Biochemist: This site mixes exposed backbone, small hydrophobic patches and polar side chains across loops and helices. How does a binder cover the greasy parts without leaving polar groups unpaired? The target is a Deinococcus PemK/MazF family toxin from a type II toxin-antitoxin system.

Target sequence: MTYPAPLGVVLEVNFAAHQPSGTEQSGFRPALIVAVPDFVAAPRFPGLLVVPFTSRIQHFTGRRAALYPLYQRGCGGLSRDSVALTDQLRYVDQARITGRLGRLTEAEFEPVRQALRGMFVL

Starting minibinder, 83 residues: GYKTVEFPIKDGYKIYILRNEEGKYAVYLKLPSGAHVPIPFEAEDEEEITEEVIEKVREELRKRGVEADFAKELKKAFKELRQ

A model of the two together, with the target as the first chain:
């Protein structure tokens, strides 16, 4: 695995458009590693579980904010104020990784962990 | 576009508020670590949003052993964002 990075690393990822297209993120986007599926053994497939970011932070208001933790520019190497789109959690093959931007601190990662806990009812 | 305001409350905690062009709000509790904890709310009316946010921020602070009075500053922040 060329990028076997720990949790909280922020990558640049080339998300392919789905067919048919929907509301999921596509194109070159920063994305947060939230799981490496290797807790039992080396994973059979070379991929990561990621949460993409968007800089269009103004749309995630009211109750929706619970799923969309905010990060100010500079956190994890992000070039803009961004929210993590926790509900767009995706598996991506490592071949889609185009770069590494940085890493969230443990404290910065925690809001995404809590959003995932809520989403999965854990 | 959007507008944001951020103000301190106690012990390095801050409240961050965003108002978008539709007049809708997002609220976060900024921890001393720099992390932003979402403060989600159901209310649509600004007065009710204010009351719900006060309650939910106090609960988040209480979980962390902090008590603070910030209601006046919060109301001022909402007023500033409307300008």
């Amino acid at each position: 695995m060329t990028y076997p990075a720990p949790l909280g690393v922020v990558l640049e990822v080339n998300f392919a458009a789905h067919q048919p297209s929907g509301t999921e993120q596509s194109g070159f986007r920063p994305a947060l590693i939230v799981a490496v599926p290797d807790f039992v053994a080396a994973p059979r497939f070379p991929g990561l579980l990621v949460v993409p970011f968007t800089s269009r932070i103004q749309h995630f208001t009211g109750r929706r904010a619970a799923l969309y933790p905010l990060y100010q520019r500079g956190c994890g190497g992000l070039s803009r104020d961004s929210v993590a789109l926790t509900d767009q959690l995706r598996y991506v093959d490592q071949a889609r990784i185009t770069g590494r931007l940085g890493r969230l601190t443990e404290a910065e990662f925690e809001p995404v962990r809590q959003a995932l806990r809520g989403m999965f009812v854990l | 576009g959007y507008k944001t305001v951020e103000f301190p409350i106690k012990d390095g905690y801050k409240i961050y508020i965003l108002r978008n062009e539709e007049g809708k709000y997002a609220v976060y509790l900024k921890l001393p670590s720099g992390a932003h904890v979402p403060i989600p709310f159901e209310a649509e009316d600004e007065e009710e949003i204010t009351e719900e946010v006060i309650e939910k921020v106090r609960e988040e602070l209480r979980k962390r052993g902090v008590e603070a009075d910030f209601a006046k500053e919060l109301k001022k922040a909402f007023k500033e964002l409307r300008q």

Structural biologist: It lays a sheet and an adjoining loop across the site. All structures and binding changes here are computed, and none is confirmed by measurement. Each mutant is built on the best design so far and compared with it.

Biochemist: How would you characterise the impact of S33T on the bound state?

Structural biologist: It is predicted to be essentially unaltered. The binder's loop residue Ser33 only grazes target Ala107. Threonine adds a methyl group and rests against that alanine, apparently to little effect, so serine stays.

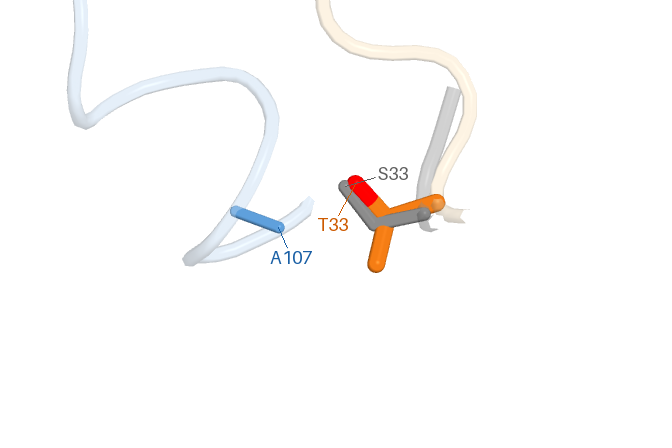
S33T beside Ala107, with the old side chain gray, the new one orange and target residues blue. Each close-up shows one of several predicted models, with close polar atoms joined by dashes; the description keeps to bonds found in a majority of the models.

Biochemist: What is the binding consequence of Y25N+K30L?

Structural biologist: Decline, by prediction. Both sit on binder strand 3. Asn25 keeps tyrosine's backbone hydrogen bond to target Gly62, but leucine cannot replace Lys30's hydrogen bond to target Gln72. That loss may matter, though the mutations aren't separated.

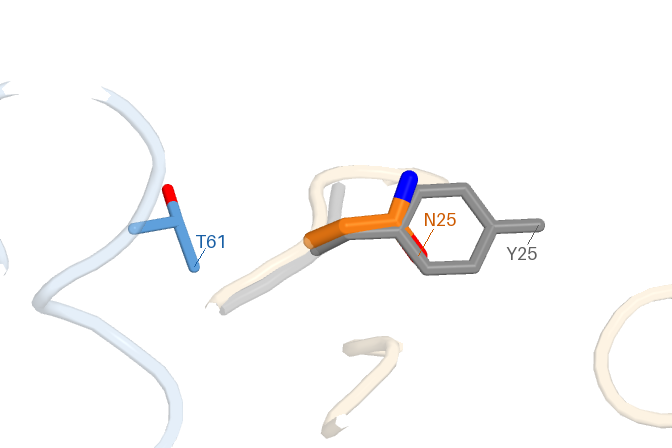
Y25N with target Thr61.

Biochemist: Evaluate the effect of P40A on affinity.

Structural biologist: Predicted affinity falls sharply. Binder Pro40, in the loop after strand 4, lies against target Arg63 and Ala66, whereas alanine makes no lasting contact. Despite new contacts with target Gln72 and Asp81, binder Asn20 and Lys24 let go of Gln58 and Thr61. Proline's ring probably both fills space and stiffens the loop.

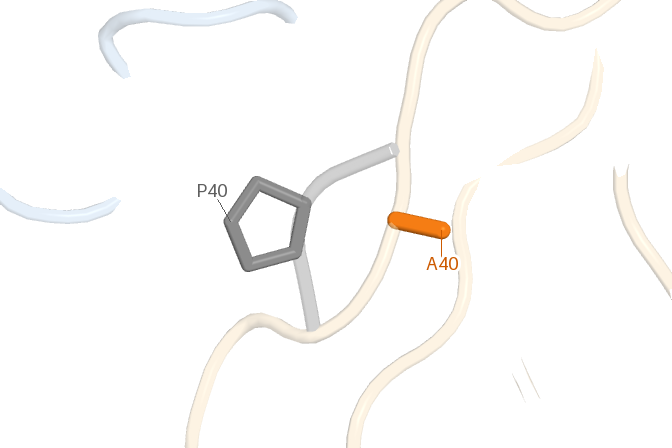
P40A, with the old binder laid onto the new pose and no target residue near enough to draw.

Biochemist: Help me understand how L18Y+E42D affects recognition of the target.

Structural biologist: Recognition suffers in the model. On binder strand 2, Leu18 nestles against target Ile57 and Gln58. Tyrosine instead hydrogen-bonds to the backbone of Ile57 and Phe60 and touches Gln58 and Thr61. In the loop, the shorter Asp42 keeps Glu42's salt bridge to target Arg63 but loses its packing. New hydrogen bonds evidently don't guarantee a better design.

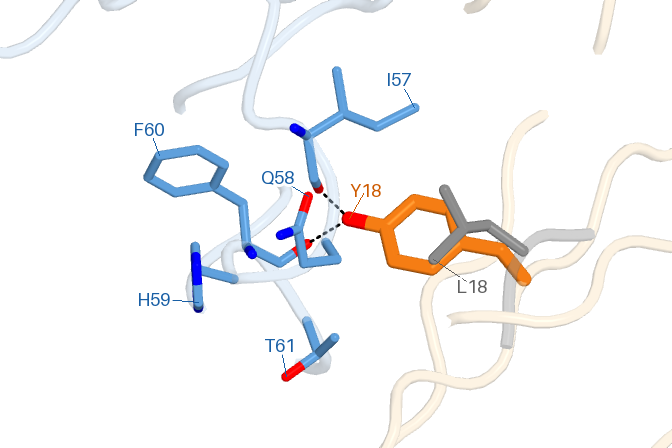
L18Y with target Ile57, Gln58, His59, Phe60 and Thr61.

Biochemist: What does N20H do to the bound state?

Structural biologist: It is predicted to be strongly destabilised. Binder Asn20, on strand 2, touches target Gln58 and hydrogen-bonds to its backbone. Histidine keeps the contact without the bond, suggesting that the small amide's geometry matters.

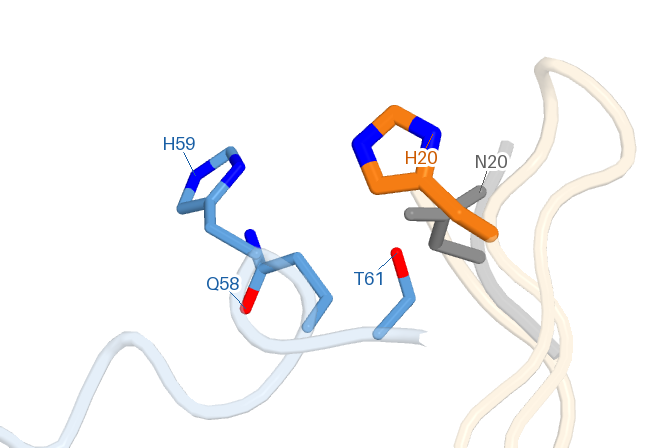
N20H with target Gln58, His59 and Thr61.

Biochemist: And the binding consequence of Y28E, briefly?

Structural biologist: A steep predicted decline. Binder Tyr28, on strand 3, covers target Ala65 and Leu70 and hydrogen-bonds to the Tyr68 backbone. With glutamate, the model cannot place the binder reliably. Trading a ring for a charge on this hydrophobic patch is probably costly.

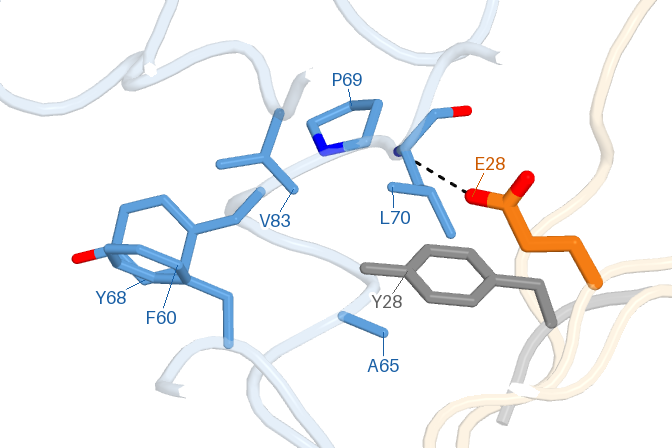
Y28E with target Phe60, Ala65, Tyr68, Pro69, Leu70 and Val83.

Biochemist: How does Y2W+E6I affect affinity?

Structural biologist: Computed affinity drops greatly. Both are on binder strand 1. Tryptophan meets target Ile57 and Gln58 just as Tyr2 does, while isoleucine loses only Glu6's faint touch on target Gln72. The contacts don't explain so large a drop.

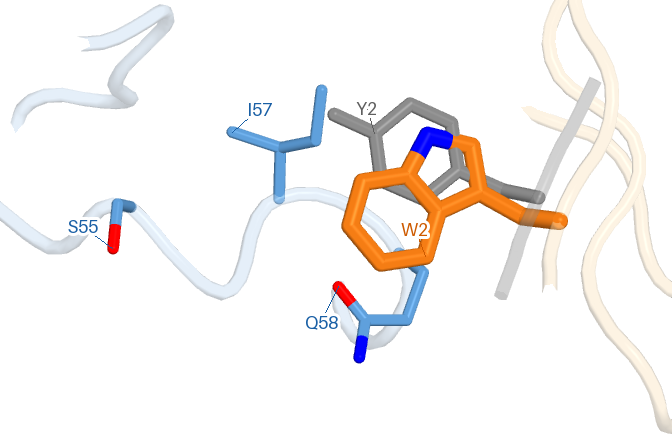
Y2W with target Ser55, Ile57 and Gln58.

Biochemist: What happens to recognition with A26K?

Structural biologist: It is predicted to suffer badly. Binder Ala26, on strand 3, sits against target Thr61, and lysine leaves no trustworthy binding arrangement. There is probably no room for a long, charged chain where the backbones approach so closely.

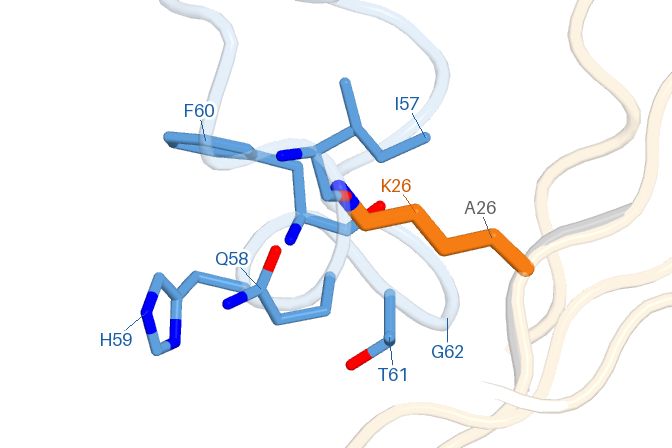
A26K laid onto the earlier design's pose, with target Ile57, Gln58, His59, Phe60, Thr61 and Gly62.

Biochemist: How does the bound state respond to P40Y?

Structural biologist: It is greatly destabilised in the model. Tyrosine still reaches proline's target partners, Arg63 and Ala66, but binder Phe41 loses its backbone bond to Arg63, Pro38 leaves Ala65, and Lys24 leaves Thr61. With both smaller and larger replacements faring poorly, proline's shape seems to be what counts.

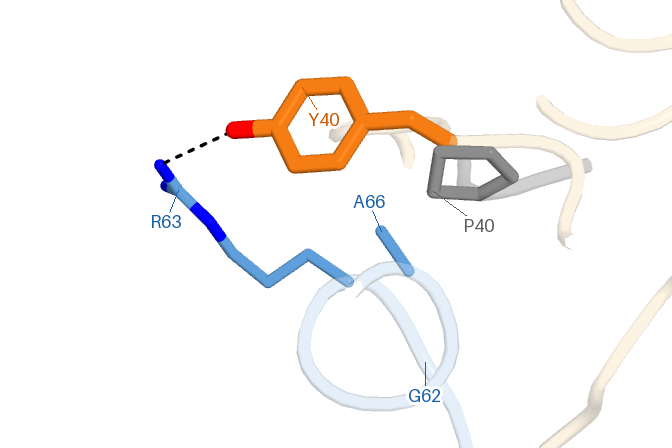
P40Y with target Gly62, Arg63 and Ala66.

Biochemist: Sum up the binding consequence of Y2A+N20D.

Structural biologist: A large predicted decline, with no dependable pose. Alanine removes the binder ring covering target Ile57 and Gln58. Aspartate, unlike Asn20, cannot donate a side-chain hydrogen bond to the Gln58 backbone. Either could be responsible.

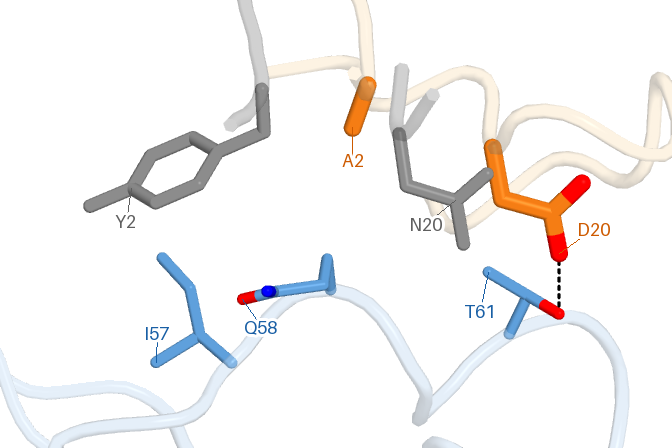
Y2A+N20D with target Ile57, Gln58 and Thr61.

Biochemist: Evaluate L18E+F41Y for affinity.

Structural biologist: Expected affinity decreases sharply, and the binder's placement becomes uncertain. Glutamate brings charge to where binder Leu18 meets target Ile57 and Gln58. Tyrosine adds a hydroxyl to loop residue Phe41, which rests on target Gly62 and pairs with the Arg63 backbone. I suspect the charge, but it isn't tested alone.

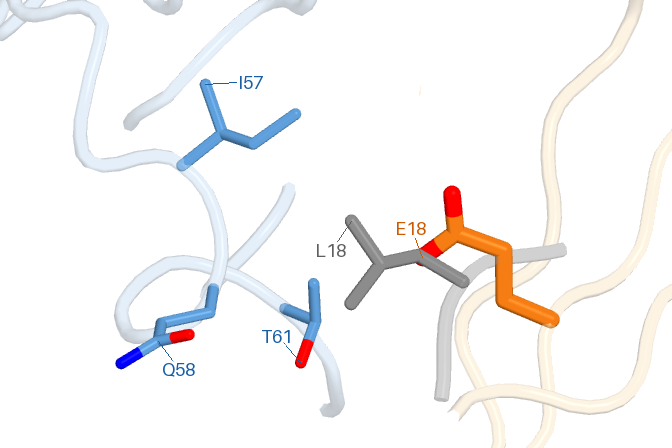
L18E with target Ile57, Gln58 and Thr61.

Biochemist: How well is the target recognised with P38H?

Structural biologist: Much less well, the model predicts. Binder Pro38, on strand 4, lies on target Ala65 and Ala66. Histidine keeps both and hydrogen-bonds to the Gly62 backbone, but binder Pro40 and Phe41 lose their packing on the target. The larger ring may displace the loop.

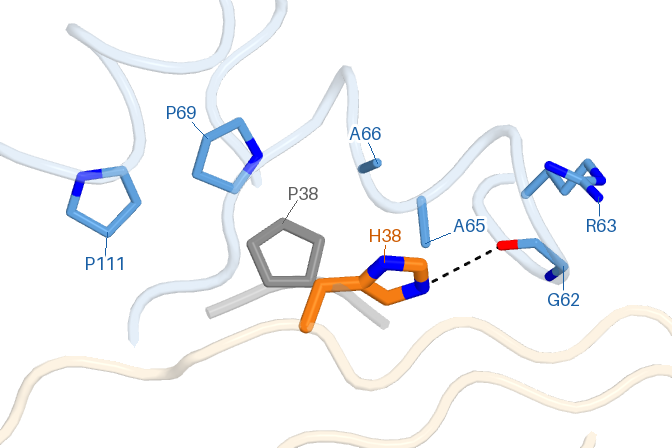
P38H with target Gly62, Arg63, Ala65, Ala66, Pro69 and Pro111.

Biochemist: Characterise the impact of H36R on the bound state.

Structural biologist: It is predicted to be destabilised. Binder His36, on strand 4, contacts target Leu70 and Gln72. Arginine keeps only Leu70, and binder Lys30 loses its hydrogen bond to Gln72, perhaps because the two positive charges repel.

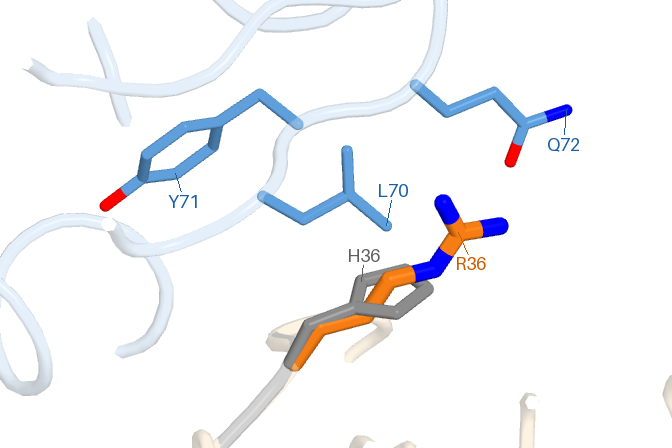
H36R with target Leu70, Tyr71 and Gln72.

Biochemist: A verdict on the binding consequence of E51K+F78K?

Structural biologist: Improvement, as computed, making this the best design so far. Binder positions 51 and 78, in helices 1 and 2, make no steady target contact before or after, so contacts offer no explanation. The added positive charge could act indirectly, and neither lysine can be credited alone.

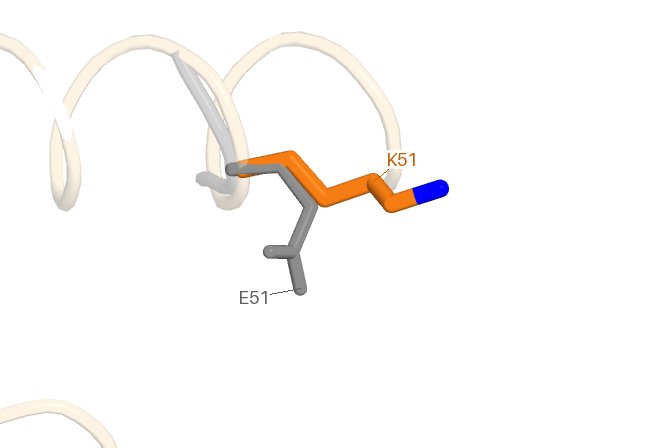
E51K, with no target residue near enough to draw.

Biochemist: With those lysines in place, what does H36L do to affinity?

Structural biologist: Predicted affinity increases, and leucine is carried forward. It keeps histidine's contacts with target Leu70 and Gln72. Binder Ala35 gains packing on target Ala107 and Glu108, and binder Tyr28 settles onto Ala65 while losing Pro69 and its bond to the Tyr68 backbone. A compact, uncharged hydrophobe plausibly suits Leu70 better than histidine or arginine.

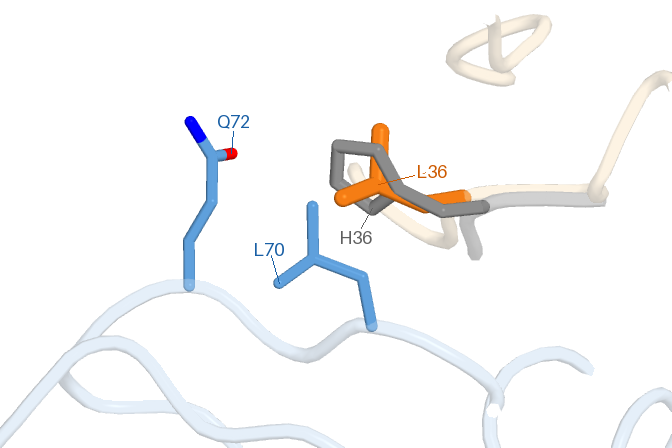
H36L with target Leu70 and Gln72.

Biochemist: Could you explain the effect of Y2F on recognition?

Structural biologist: Predicted recognition looks essentially the same. Phenylalanine covers target Ile57 and Gln58 as binder Tyr2 does, so the hydroxyl seems dispensable. Tyrosine stays.

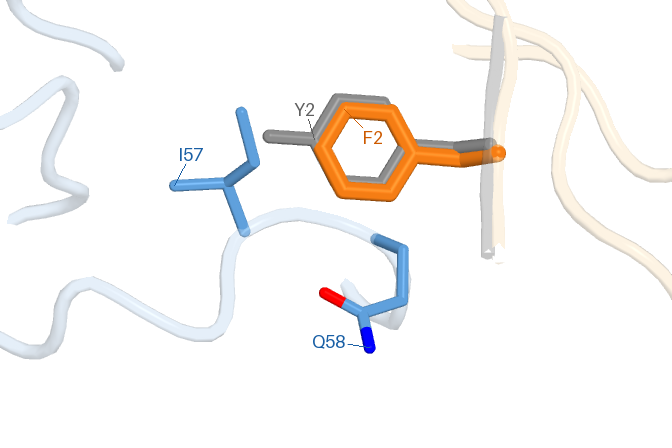
Y2F with target Ile57 and Gln58.

Biochemist: What is the impact of G1H+F41E on the bound state?

Structural biologist: It is heavily destabilised in the prediction. At the binder's N-terminus, histidine only brushes target Gln58, as glycine does. Glutamate loses Phe41's contact with target Gly62 and its backbone bond to Arg63. Binder Pro40 takes over that bond, while Asn20 and Lys24 lose their target contacts. Removing the ring probably shifts the interface, though this pair can't establish that.

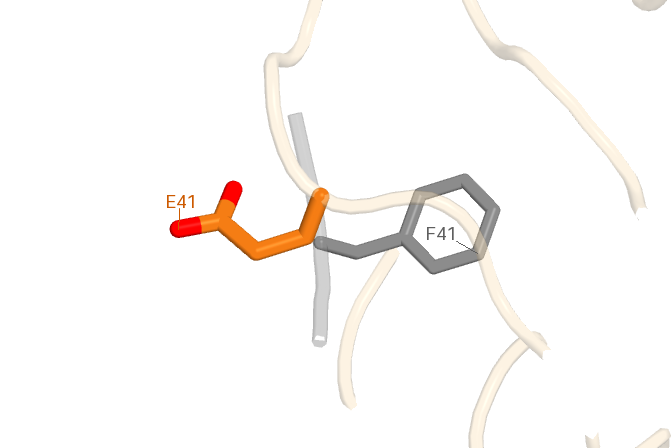
F41E, with the old binder laid onto the new pose and no target residue near enough to draw.

Biochemist: Which design is best overall?

Structural biologist: The one carrying H36L+E51K+F78K. It is predicted to bind far better than the start, with a confidently modelled interface.

Final sequence: GYKTVEFPIKDGYKIYILRNEEGKYAVYLKLPSGALVPIPFEAEDEEEITKEVIEKVREELRKRGVEADFAKELKKAKKELRQ

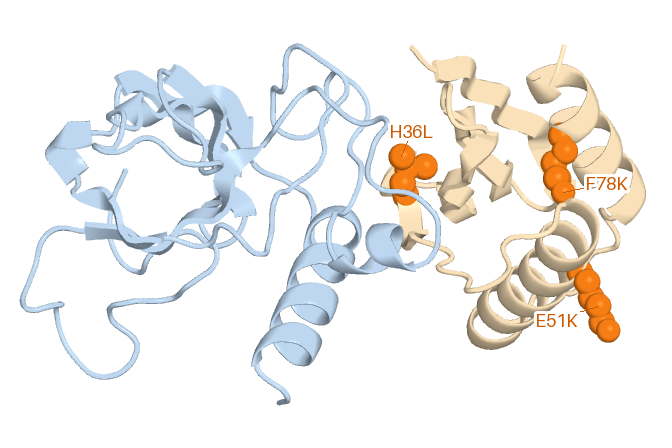
The final complex, with the target pale blue, the binder pale orange and the changed side chains as orange spheres.

Biochemist: So what does this target want from a binder?

Structural biologist: The predictions favor tyrosine or phenylalanine at binder position 2 and leucine at 18 over target Ile57 and Gln58, with Asn20 bonding to the Gln58 backbone. They favor little Ala26 against Thr61, aromatic Tyr28 over Ala65 and Leu70, and leucine at 36 beside Leu70. Binder Pro38 and Pro40 fit the target's Arg63 to Ala66 stretch, flanked by backbone bonds from Tyr25 and Phe41. The retained polar contacts include Lys30 to target Gln72 and Glu42 to target Arg63, though neither is tested alone. Away from the interface, the lysines at 51 and 78 are favored as a pair.

They argue against charge at 26, 28 or 36, replacing either proline, and gaining a hydrogen bond at the expense of neighbouring packing.